Side-chain swaps in a nanobody against an MmcQ/YjbR family protein

The target is a bacterial MmcQ/YjbR family DNA-binding protein.

Target sequence: MDLERARRFALSLPEAAEAPHFNYTSFRVAGKIFATAPPEGTHLHVFVDEEQREAALAIEPGFLEKLHWGKQVLGLRVTLAKAKPKFVESLLRQAWARKAPKRLL

Starting nanobody, numbered sequentially along its chain: QVQLVESGGGLVQAGGSLRLSCAASGSISNALLTGWYRQAPGKQRELVAAITVSGSIYYADSVKGRFTLSRDNAKNTVYLQMNSLKPEDTAVYYCNVSLLKTYWGQGTQVTVSS

Predicted starting complex, target first:
Amino acid sequence: MDLERARRFALSLPEAAEAPHFNYTSFRVAGKIFATAPPEGTHLHVFVDEEQREAALAIEPGFLEKLHWGKQVLGLRVTLAKAKPKFVESLLRQAWARKAPKRLL
Amino acid sequence: QVQLVESGGGLVQAGGSLRLSCAASGSISNALLTGWYRQAPGKQRELVAAITVSGSIYYADSVKGRFTLSRDNAKNTVYLQMNSLKPEDTAVYYCNVSLLKTYWGQGTQVTVSS
């Protein structure tokens, strides 16, 4: 898949918004980031929980890797060119749900 | 809330078969993952088999060729057919459905005697 498809899906989620985050694009709900995209347009960063991350990594290591921030693992790094679109879209929905106000769930 | 109800566990001799079922209270067709984990005493819980939202099926190396995962979306049910069972397959088996959040069943004991 490509970044445009991921962007369109992320913005289709209830009250999702796009905003700059340093030199990255961010996708937010209620001001909270659930995904980011580096400017090259080749990768997507999706902020799911540890349980969701480890399960996804076991099953789709071909396009997923851990997203590191120092010693912490914040989520998943997606290689968009290799990615299965329905899988990434489901990850985006999970990440959005972790940040969304309960009224949207 | 999605509730998961497991069935089909029990005691079986080595070489035997069991079929586990997990009935969900709601739709599971759009789940990122639907499948089974297992945990033996003193061991970490491990992913055994899962079907993804993309339709791919994963099996742990230790069960490939012996276990078959299937899903009936109309019944919101996932099945694990376990053939050629070995004593090392003895564990509590947990149904797992990854929707907006992760749901777990209560677990069903599988005991394989030699």
């Amino acid at each position: 898949m490509d970044l445009e498809r991921a962007r369109r899906f992320a913005l289709s989620l209830p009250e999702a918004a796009e905003a700059p985050h340093f030199n990255y694009t961010s996708f937010r709900v209620a001001g909270k980031i659930f995904a980011t995209a580096p400017p090259e347009g080749t990768h997507l960063h999706v902020f799911v929980d540890e349980e969701q991350r480890e399960a996804a990594l076991a099953i789709e290591p071909g396009f997923l890797e851990k997203l590191h921030w120092g010693k912490q693992v914040l989520g998943l790094r997606v290689t968009l060119a290799k990615a299965k679109p329905k899988f990434v879209e489901s990850l985006l929905r999970q990440a959005w749900a972790r940040k969304a106000p309960k009224r949207l769930l | 809330q999605v509730q998961l109800v497991e069935s089909g566990g029990g005691l079986v001799q080595a070489g035997g078969s069991l079929r586990l079922s997990c009935a969900a209270s709601g739709s599971i067709s759009n789940a990122l993952l639907t499948g089974w984990y297992r945990q033996a005493p003193g061991k970490q819980r491990e992913l055994v088999a899962a079907i993804t939202v993309s339709g791919s099926i994963y099996y742990a190396d230790s069960v490939k060729g012996r276990f078959t995962l299937s899903r009936d979306n109309a019944k919101n049910t996932v099945y694990l057919q376990m053939n050629s069972l070995k004593p090392e397959d003895t564990a509590v088996y947990y149904c797992n459905v990854s929707l907006l959040k992760t749901y777990w069943g209560q677990g069903t004991q599988v005991t394989v005697s030699s």

All structures and binding outcomes here are computational predictions, and none comes from an assay.

1. Does L32T/S98Y make the modelled binder–target association less stable? No, stability is about the same. In CDR1, L32 lies against target F87, S90, L91 and Q94; threonine lets go of L91 but hydrogen-bonds to S90 and Q94. In CDR3, tyrosine trades the hydrogen bond between S98 and target Q94 for packing against target E51, Q52 and A55. Gains and losses may cancel. The starting sequence remains the template, the best design so far, on which each new swap is made.

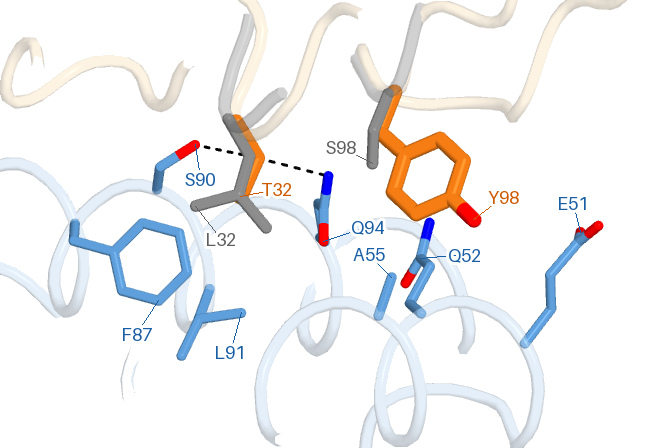
L32T/S98Y beside target E51, Q52, A55, F87, S90, L91 and Q94, with old side chains gray, new ones orange and target residues blue. The close-ups each come from a single predicted structure, whose polar contacts are dashed; some don't hold up in repeat predictions, and the text doesn't count them.

2. Is A50Y predicted to make the binder stick better? No, it makes binding far worse. A50 in CDR2 only grazes target I59. Tyrosine packs against that residue, but binder L47 loses its own contact with it, and binder S98 loses its hydrogen bond to target Q94. The ring is probably too large to fit without disturbing its neighbours.

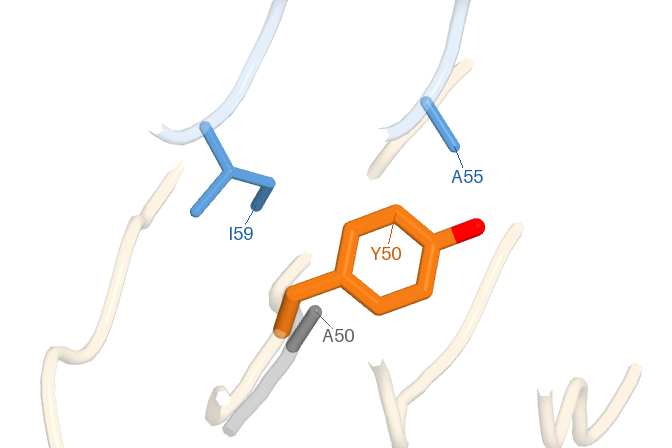
A50Y with target A55 and I59.

3. Is the binder expected to bind better with Y58M/L99V? No, far worse. CDR2 position 58 still rests on target I59, and CDR3 position 99 keeps its backbone hydrogen bond to target Q94. Binder V53 even gains contact with target F87, and binder L100 a backbone hydrogen bond to target Q52. The contacts do not explain the drop, and neither swap can be blamed alone.

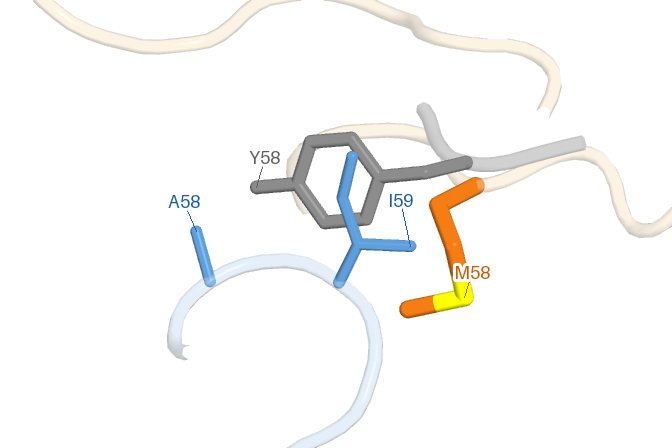
Y58M with target A58 and I59.

4. Does L33I improve the computed affinity? Yes, affinity improves, and this design becomes the template. Both side chains at this CDR1 position sit against A55 and I59 on a target helix, and binder A50 now packs against I59 as well. Isoleucine is just as hydrophobic as leucine but branches closer to the backbone, a shape that may fit this nonpolar patch more snugly.

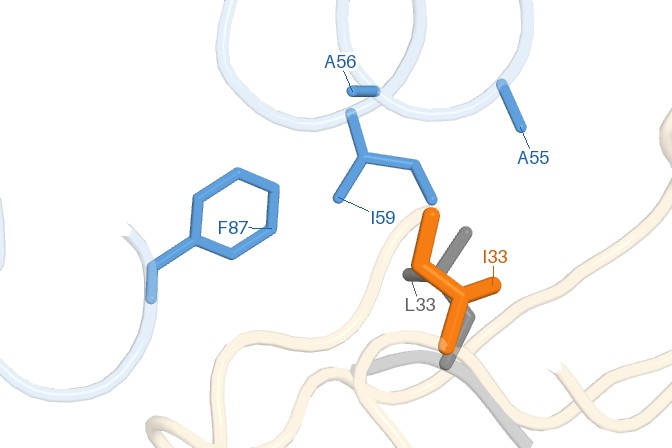
L33I with target A55, A56, I59 and F87.

5. Is S56G/S98D predicted to harm binding? Yes, it is likely harmful. In the template, binder S56 hydrogen-bonds to target E60 and K84, whereas glycine has no hydroxyl and makes no lasting contact. Binder D98 bonds to target Q94, as serine does, and also to Q52. Elsewhere, binder A50 leaves target I59, and binder S54 loses its bond to the backbone of target F87. Lost CDR2 hydrogen bonds are a plausible cause, though the new charge at 98 could contribute.

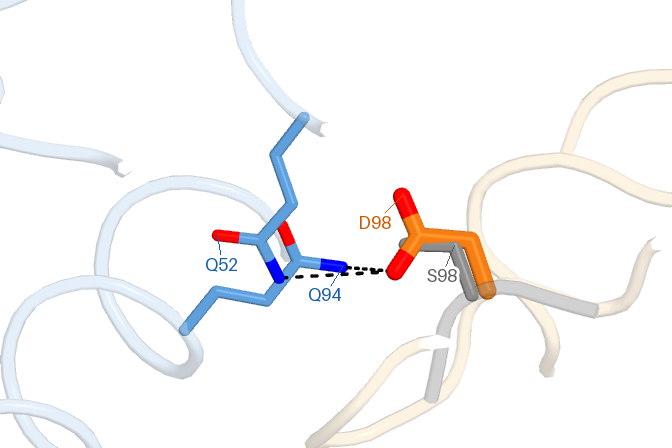
S98D with target Q52 and Q94.

6. Does S98Q make the predicted association less stable? No, stability is about the same. The longer glutamine gives up serine's hydrogen bonds to target Q94 and leans on target Q52, while binder A50 slips off target I59. This suggests that the bonds from position 98 are dispensable or easily compensated.

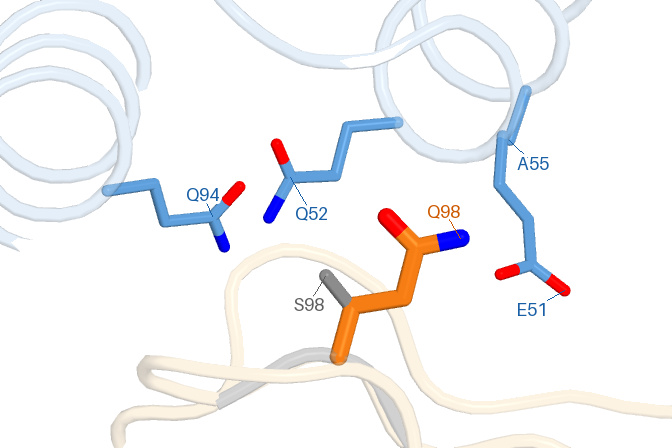
S98Q with target E51, Q52, A55 and Q94.

7. Does V53F make the binder stick better in the model? No, it makes binding worse. Either side chain at this CDR2 position lies against target K86. With phenylalanine, however, binder L32 loses contact with target Q94, binder L47 with target I59, and binder S54 with target K84. Such scattered losses suggest that the bulky ring shifts how the nanobody sits.

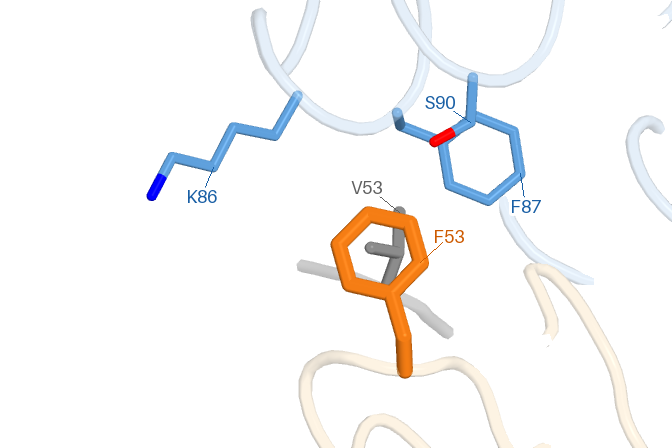
V53F with target K86, F87 and S90.

8. Is the binder predicted to bind better with N30S? No, about the same. Asparagine and serine both only brush target S90, and no other contact changes. This CDR1 position appears to lie at the rim, where one small polar residue can stand in for another.

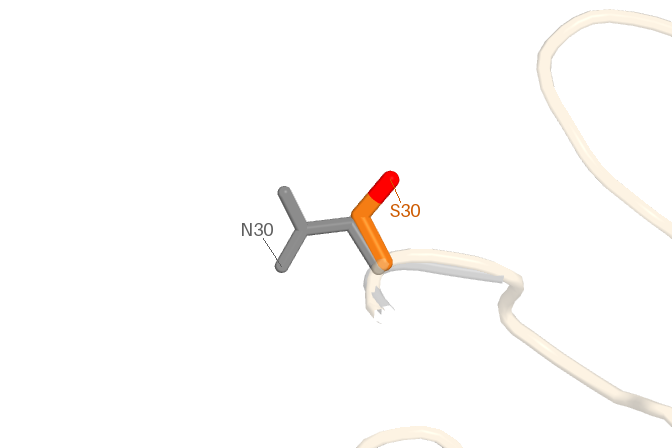
N30S, with no target residue near enough to be drawn.

9. Does L32P improve the modelled affinity? No, affinity is steady. Proline stays against target S90 and Q94 but lacks leucine's contacts with F87 and L91. Binder I33 and V53 both pick up target F87, and I33 also reaches target A56, so nearby hydrophobic side chains may make up the loss.

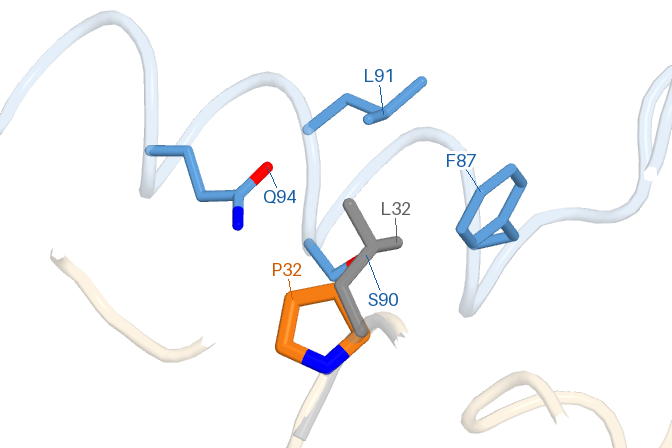
L32P with target F87, S90, L91 and Q94.

10. Is A50P expected to harm binding? Yes, it is likely harmful. Proline keeps alanine's contact with target I59, and binder V53 gains target F87, but W104 in the binder's framework no longer packs against target E51. Proline restricts the backbone and lacks an amide hydrogen, so it may distort the base of CDR2. Together with A50Y, this suggests that the position has little tolerance for bulk or strain.

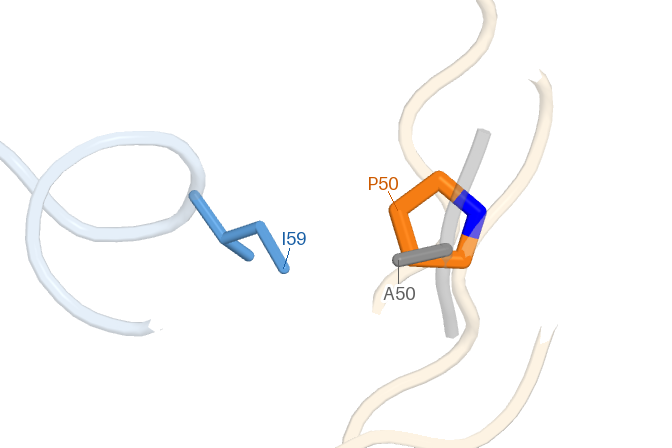
A50P with target I59.

11. Does L99M make the computed association less stable? No, stability is about the same. Position 99 holds target Q94 through a backbone hydrogen bond, which methionine preserves, and binder I33 adds a contact with target A56. The flexible, similarly sized methionine seems an adequate substitute for leucine.

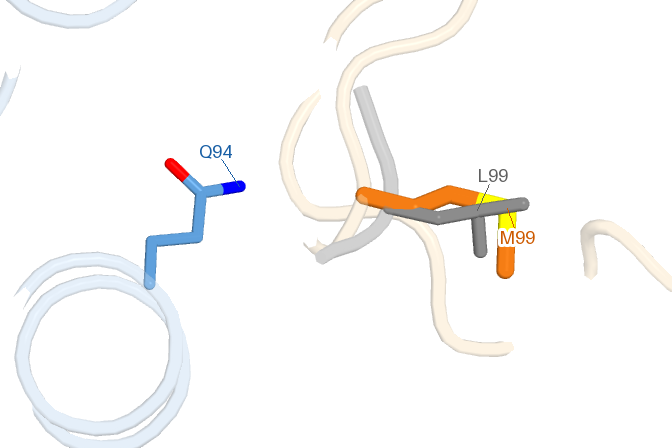
L99M with target Q94.

12. Is N30D/T52S predicted to make the binder stick better? Yes, it improves binding, and both swaps join L33I in the template. Binder D30 only skims target S90, as asparagine does. In CDR2, T52 touches target F87, while serine touches both F87 and I59. Binder I33 gains target A56 and binder V53 gains F87, although binder L47 and A50 leave I59 and binder S98 keeps only its backbone bond to target Q94. Removing threonine's methyl group may let CDR2 settle closer, but the new charge at 30 could also matter.

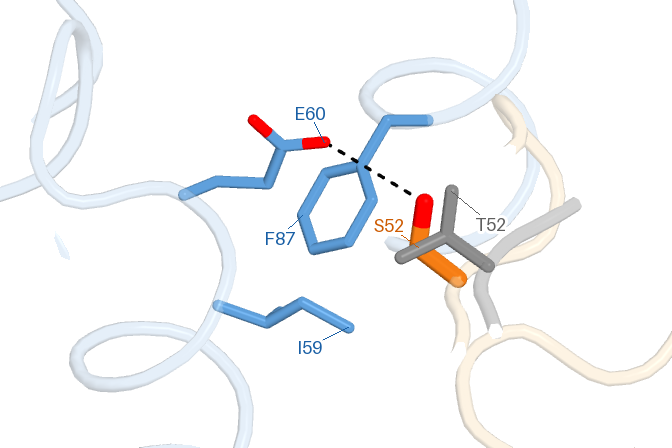
T52S with target I59, E60 and F87.

13. Does the binder bind better in the model with S98N? No, about the same. Asparagine retains serine's backbone hydrogen bond to target Q94, and the other contacts stay as they are. A bond made through the backbone probably asks little of the side chain.

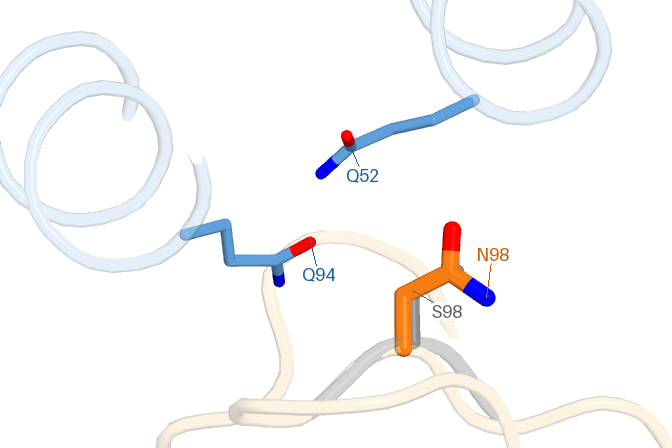
S98N with target Q52 and Q94.

14. Does S52A/S54Y improve the predicted affinity? No, affinity drops. Binder A52 keeps target I59 but loses F87. Binder S54 rests on target K84 and hydrogen-bonds to the F87 backbone; tyrosine packs against both but bonds to target E60 instead. Despite some gains elsewhere, binder V53 parts from target K86 and F87, and binder L32 from target Q94. The large ring may crowd this turn of CDR2, though losing the hydroxyl at 52 could also be costly.

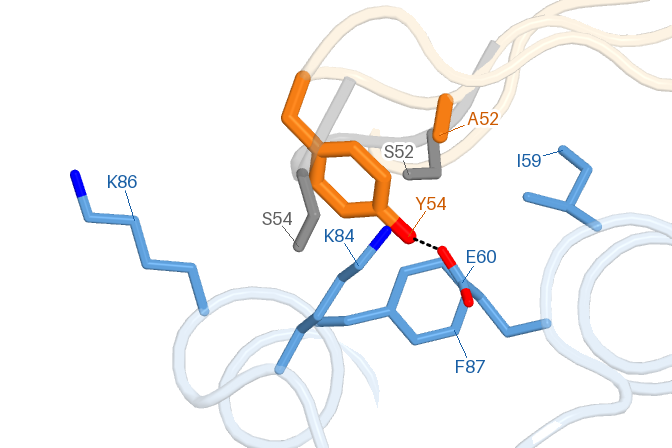
S52A/S54Y with target I59, E60, K84, K86 and F87.

15. Is I57L/Y58F predicted to harm binding? No, it is likely neutral. Binder position 57 hardly reaches target I59 with either side chain, and phenylalanine at 58 covers target A58 and I59 just as tyrosine does. The hydroxyl therefore seems unnecessary against this nonpolar patch, where the ring alone can do the packing.

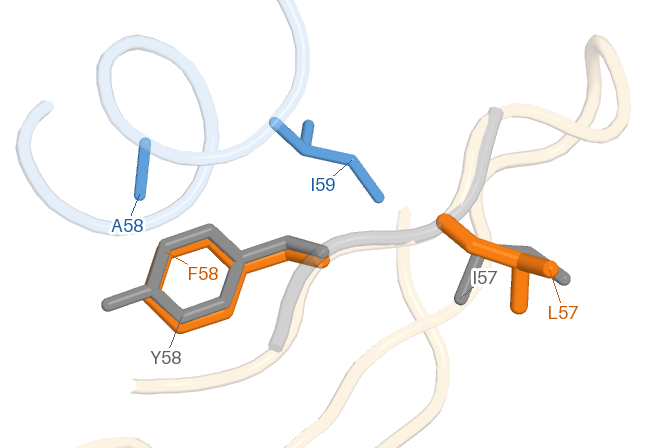
I57L/Y58F with target A58 and I59.

16. Does I51W/L99V make the modelled association less stable? Yes, it becomes less stable. CDR2 position 51 has only a glancing contact with target I59 either way, and binder V99 keeps the backbone bond to target Q94. Binder S54 moves its hydrogen bond from the backbone of target F87 to target E60. L99V also appears in design 3, which casts suspicion on valine, but tryptophan's bulk could equally be unsettling CDR2.

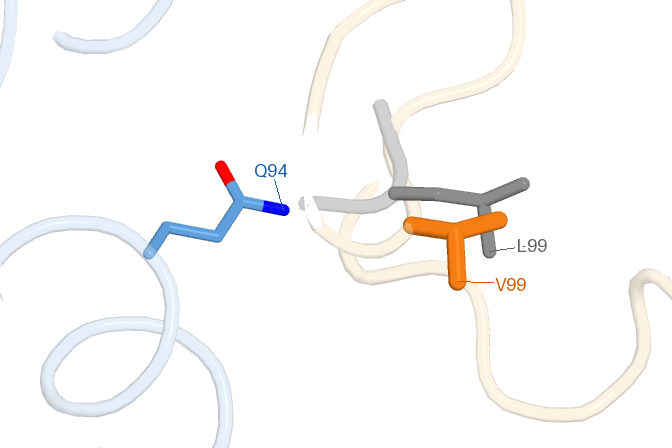
L99V with target Q94.

17. Is S54T/S98H expected to make the binder stick better? No, binding stays roughly where it is. Threonine loses serine's bond to the backbone of target F87 but packs against target K84, K86 and F87, while binder V53 withdraws from K86 and F87. Binder H98 keeps the backbone bond to target Q94. Threonine's added packing may offset the losses.

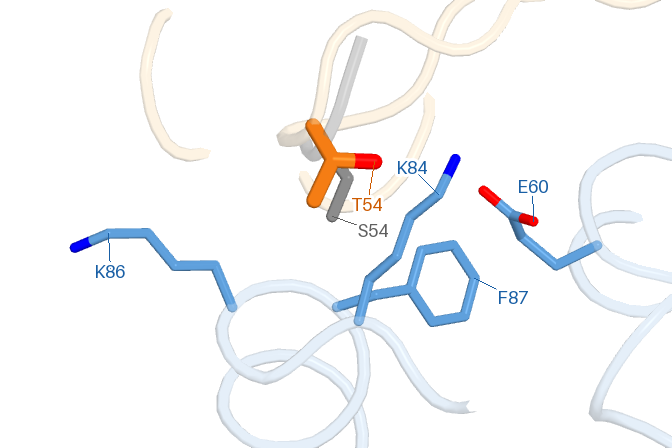
S54T with target E60, K84, K86 and F87.

18. Is the binder predicted to bind better with D30T/L32S? No, about the same. Position 30 loses its faint contact with target S90, and serine at 32 replaces all of leucine's packing with a hydrogen bond to target Q94. Binder S98 loses its backbone bond to Q94, while binder I33 gains target F87 and binder T102 gains target E51. As with L32P, other residues seem to compensate.

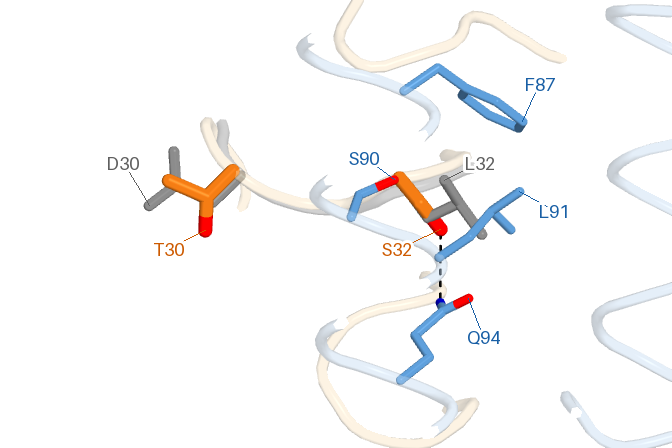
D30T/L32S with target F87, S90, L91 and Q94.

19. Does L32I improve the computed affinity? No, affinity is steady, and the template is unchanged. Isoleucine keeps target F87, S90 and L91 but loses Q94. Binder I33 adds F87, and binder S98 bonds to Q94 through its side chain instead of the backbone. The partly polar, partly nonpolar surface facing position 32 appears to accept varied partners.

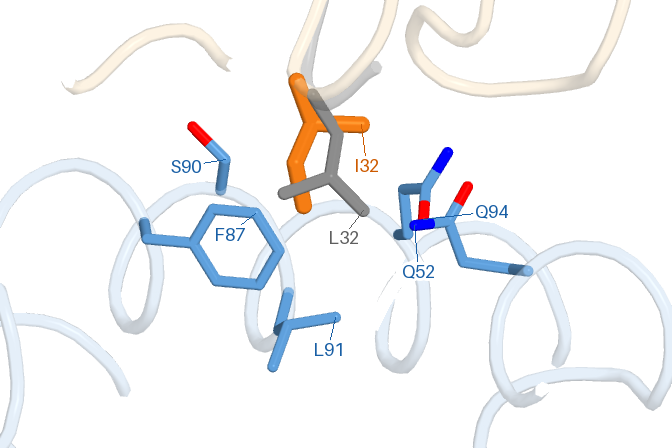
L32I with target Q52, F87, S90, L91 and Q94.

The best overall is design 12, which carries N30D/L33I/T52S. It is predicted to bind far better than the starting nanobody, and its interface is modelled with confidence.

Final sequence: QVQLVESGGGLVQAGGSLRLSCAASGSISDALITGWYRQAPGKQRELVAAISVSGSIYYADSVKGRFTLSRDNAKNTVYLQMNSLKPEDTAVYYCNVSLLKTYWGQGTQVTVSS

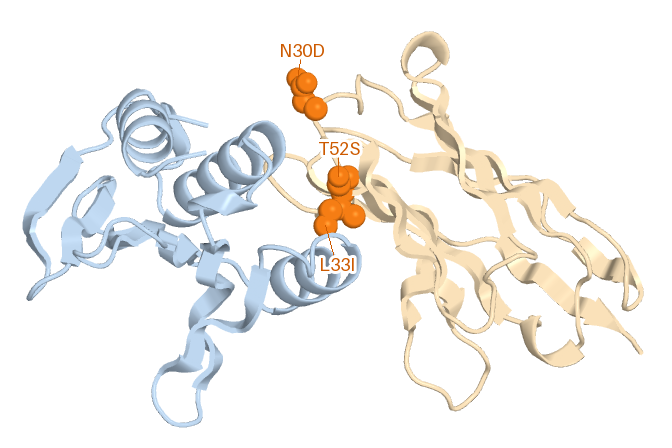
The whole final complex, with the target pale blue, the binder pale orange and the side chains that differ from the start as orange spheres.

The predictions favor a binder that covers the target's hydrophobic I59 and F87 with closely fitting side chains. Isoleucine at binder position 33, against target A55, A56 and I59, is the only swap that helps on its own. Serine at 52 spans I59 and F87 and helps when paired with aspartate at 30. Valine suits position 53, against target K86 and F87, and either tyrosine or phenylalanine suits 58, over target A58 and I59.

Around this patch, the predictions favor small hydroxyl-bearing residues: serine or threonine at binder position 54, and serine at 56 to bond with target E60 and K84. Binder S98 and L99 make backbone bonds to target Q94. Binder L100 rests on target R93 and A97, and binder W104 on target E51, though neither is varied here. Binder positions 30, 32 and 98 accept several side chains with little predicted change.

The predictions argue against large rings at binder positions 50 and 53, and against proline at 50. Y58M/L99V, S56G/S98D, S52A/S54Y and I51W/L99V are also best avoided, although the fault within each pair is unresolved. On this target, modest changes of shape fare better in the predictions than added bulk.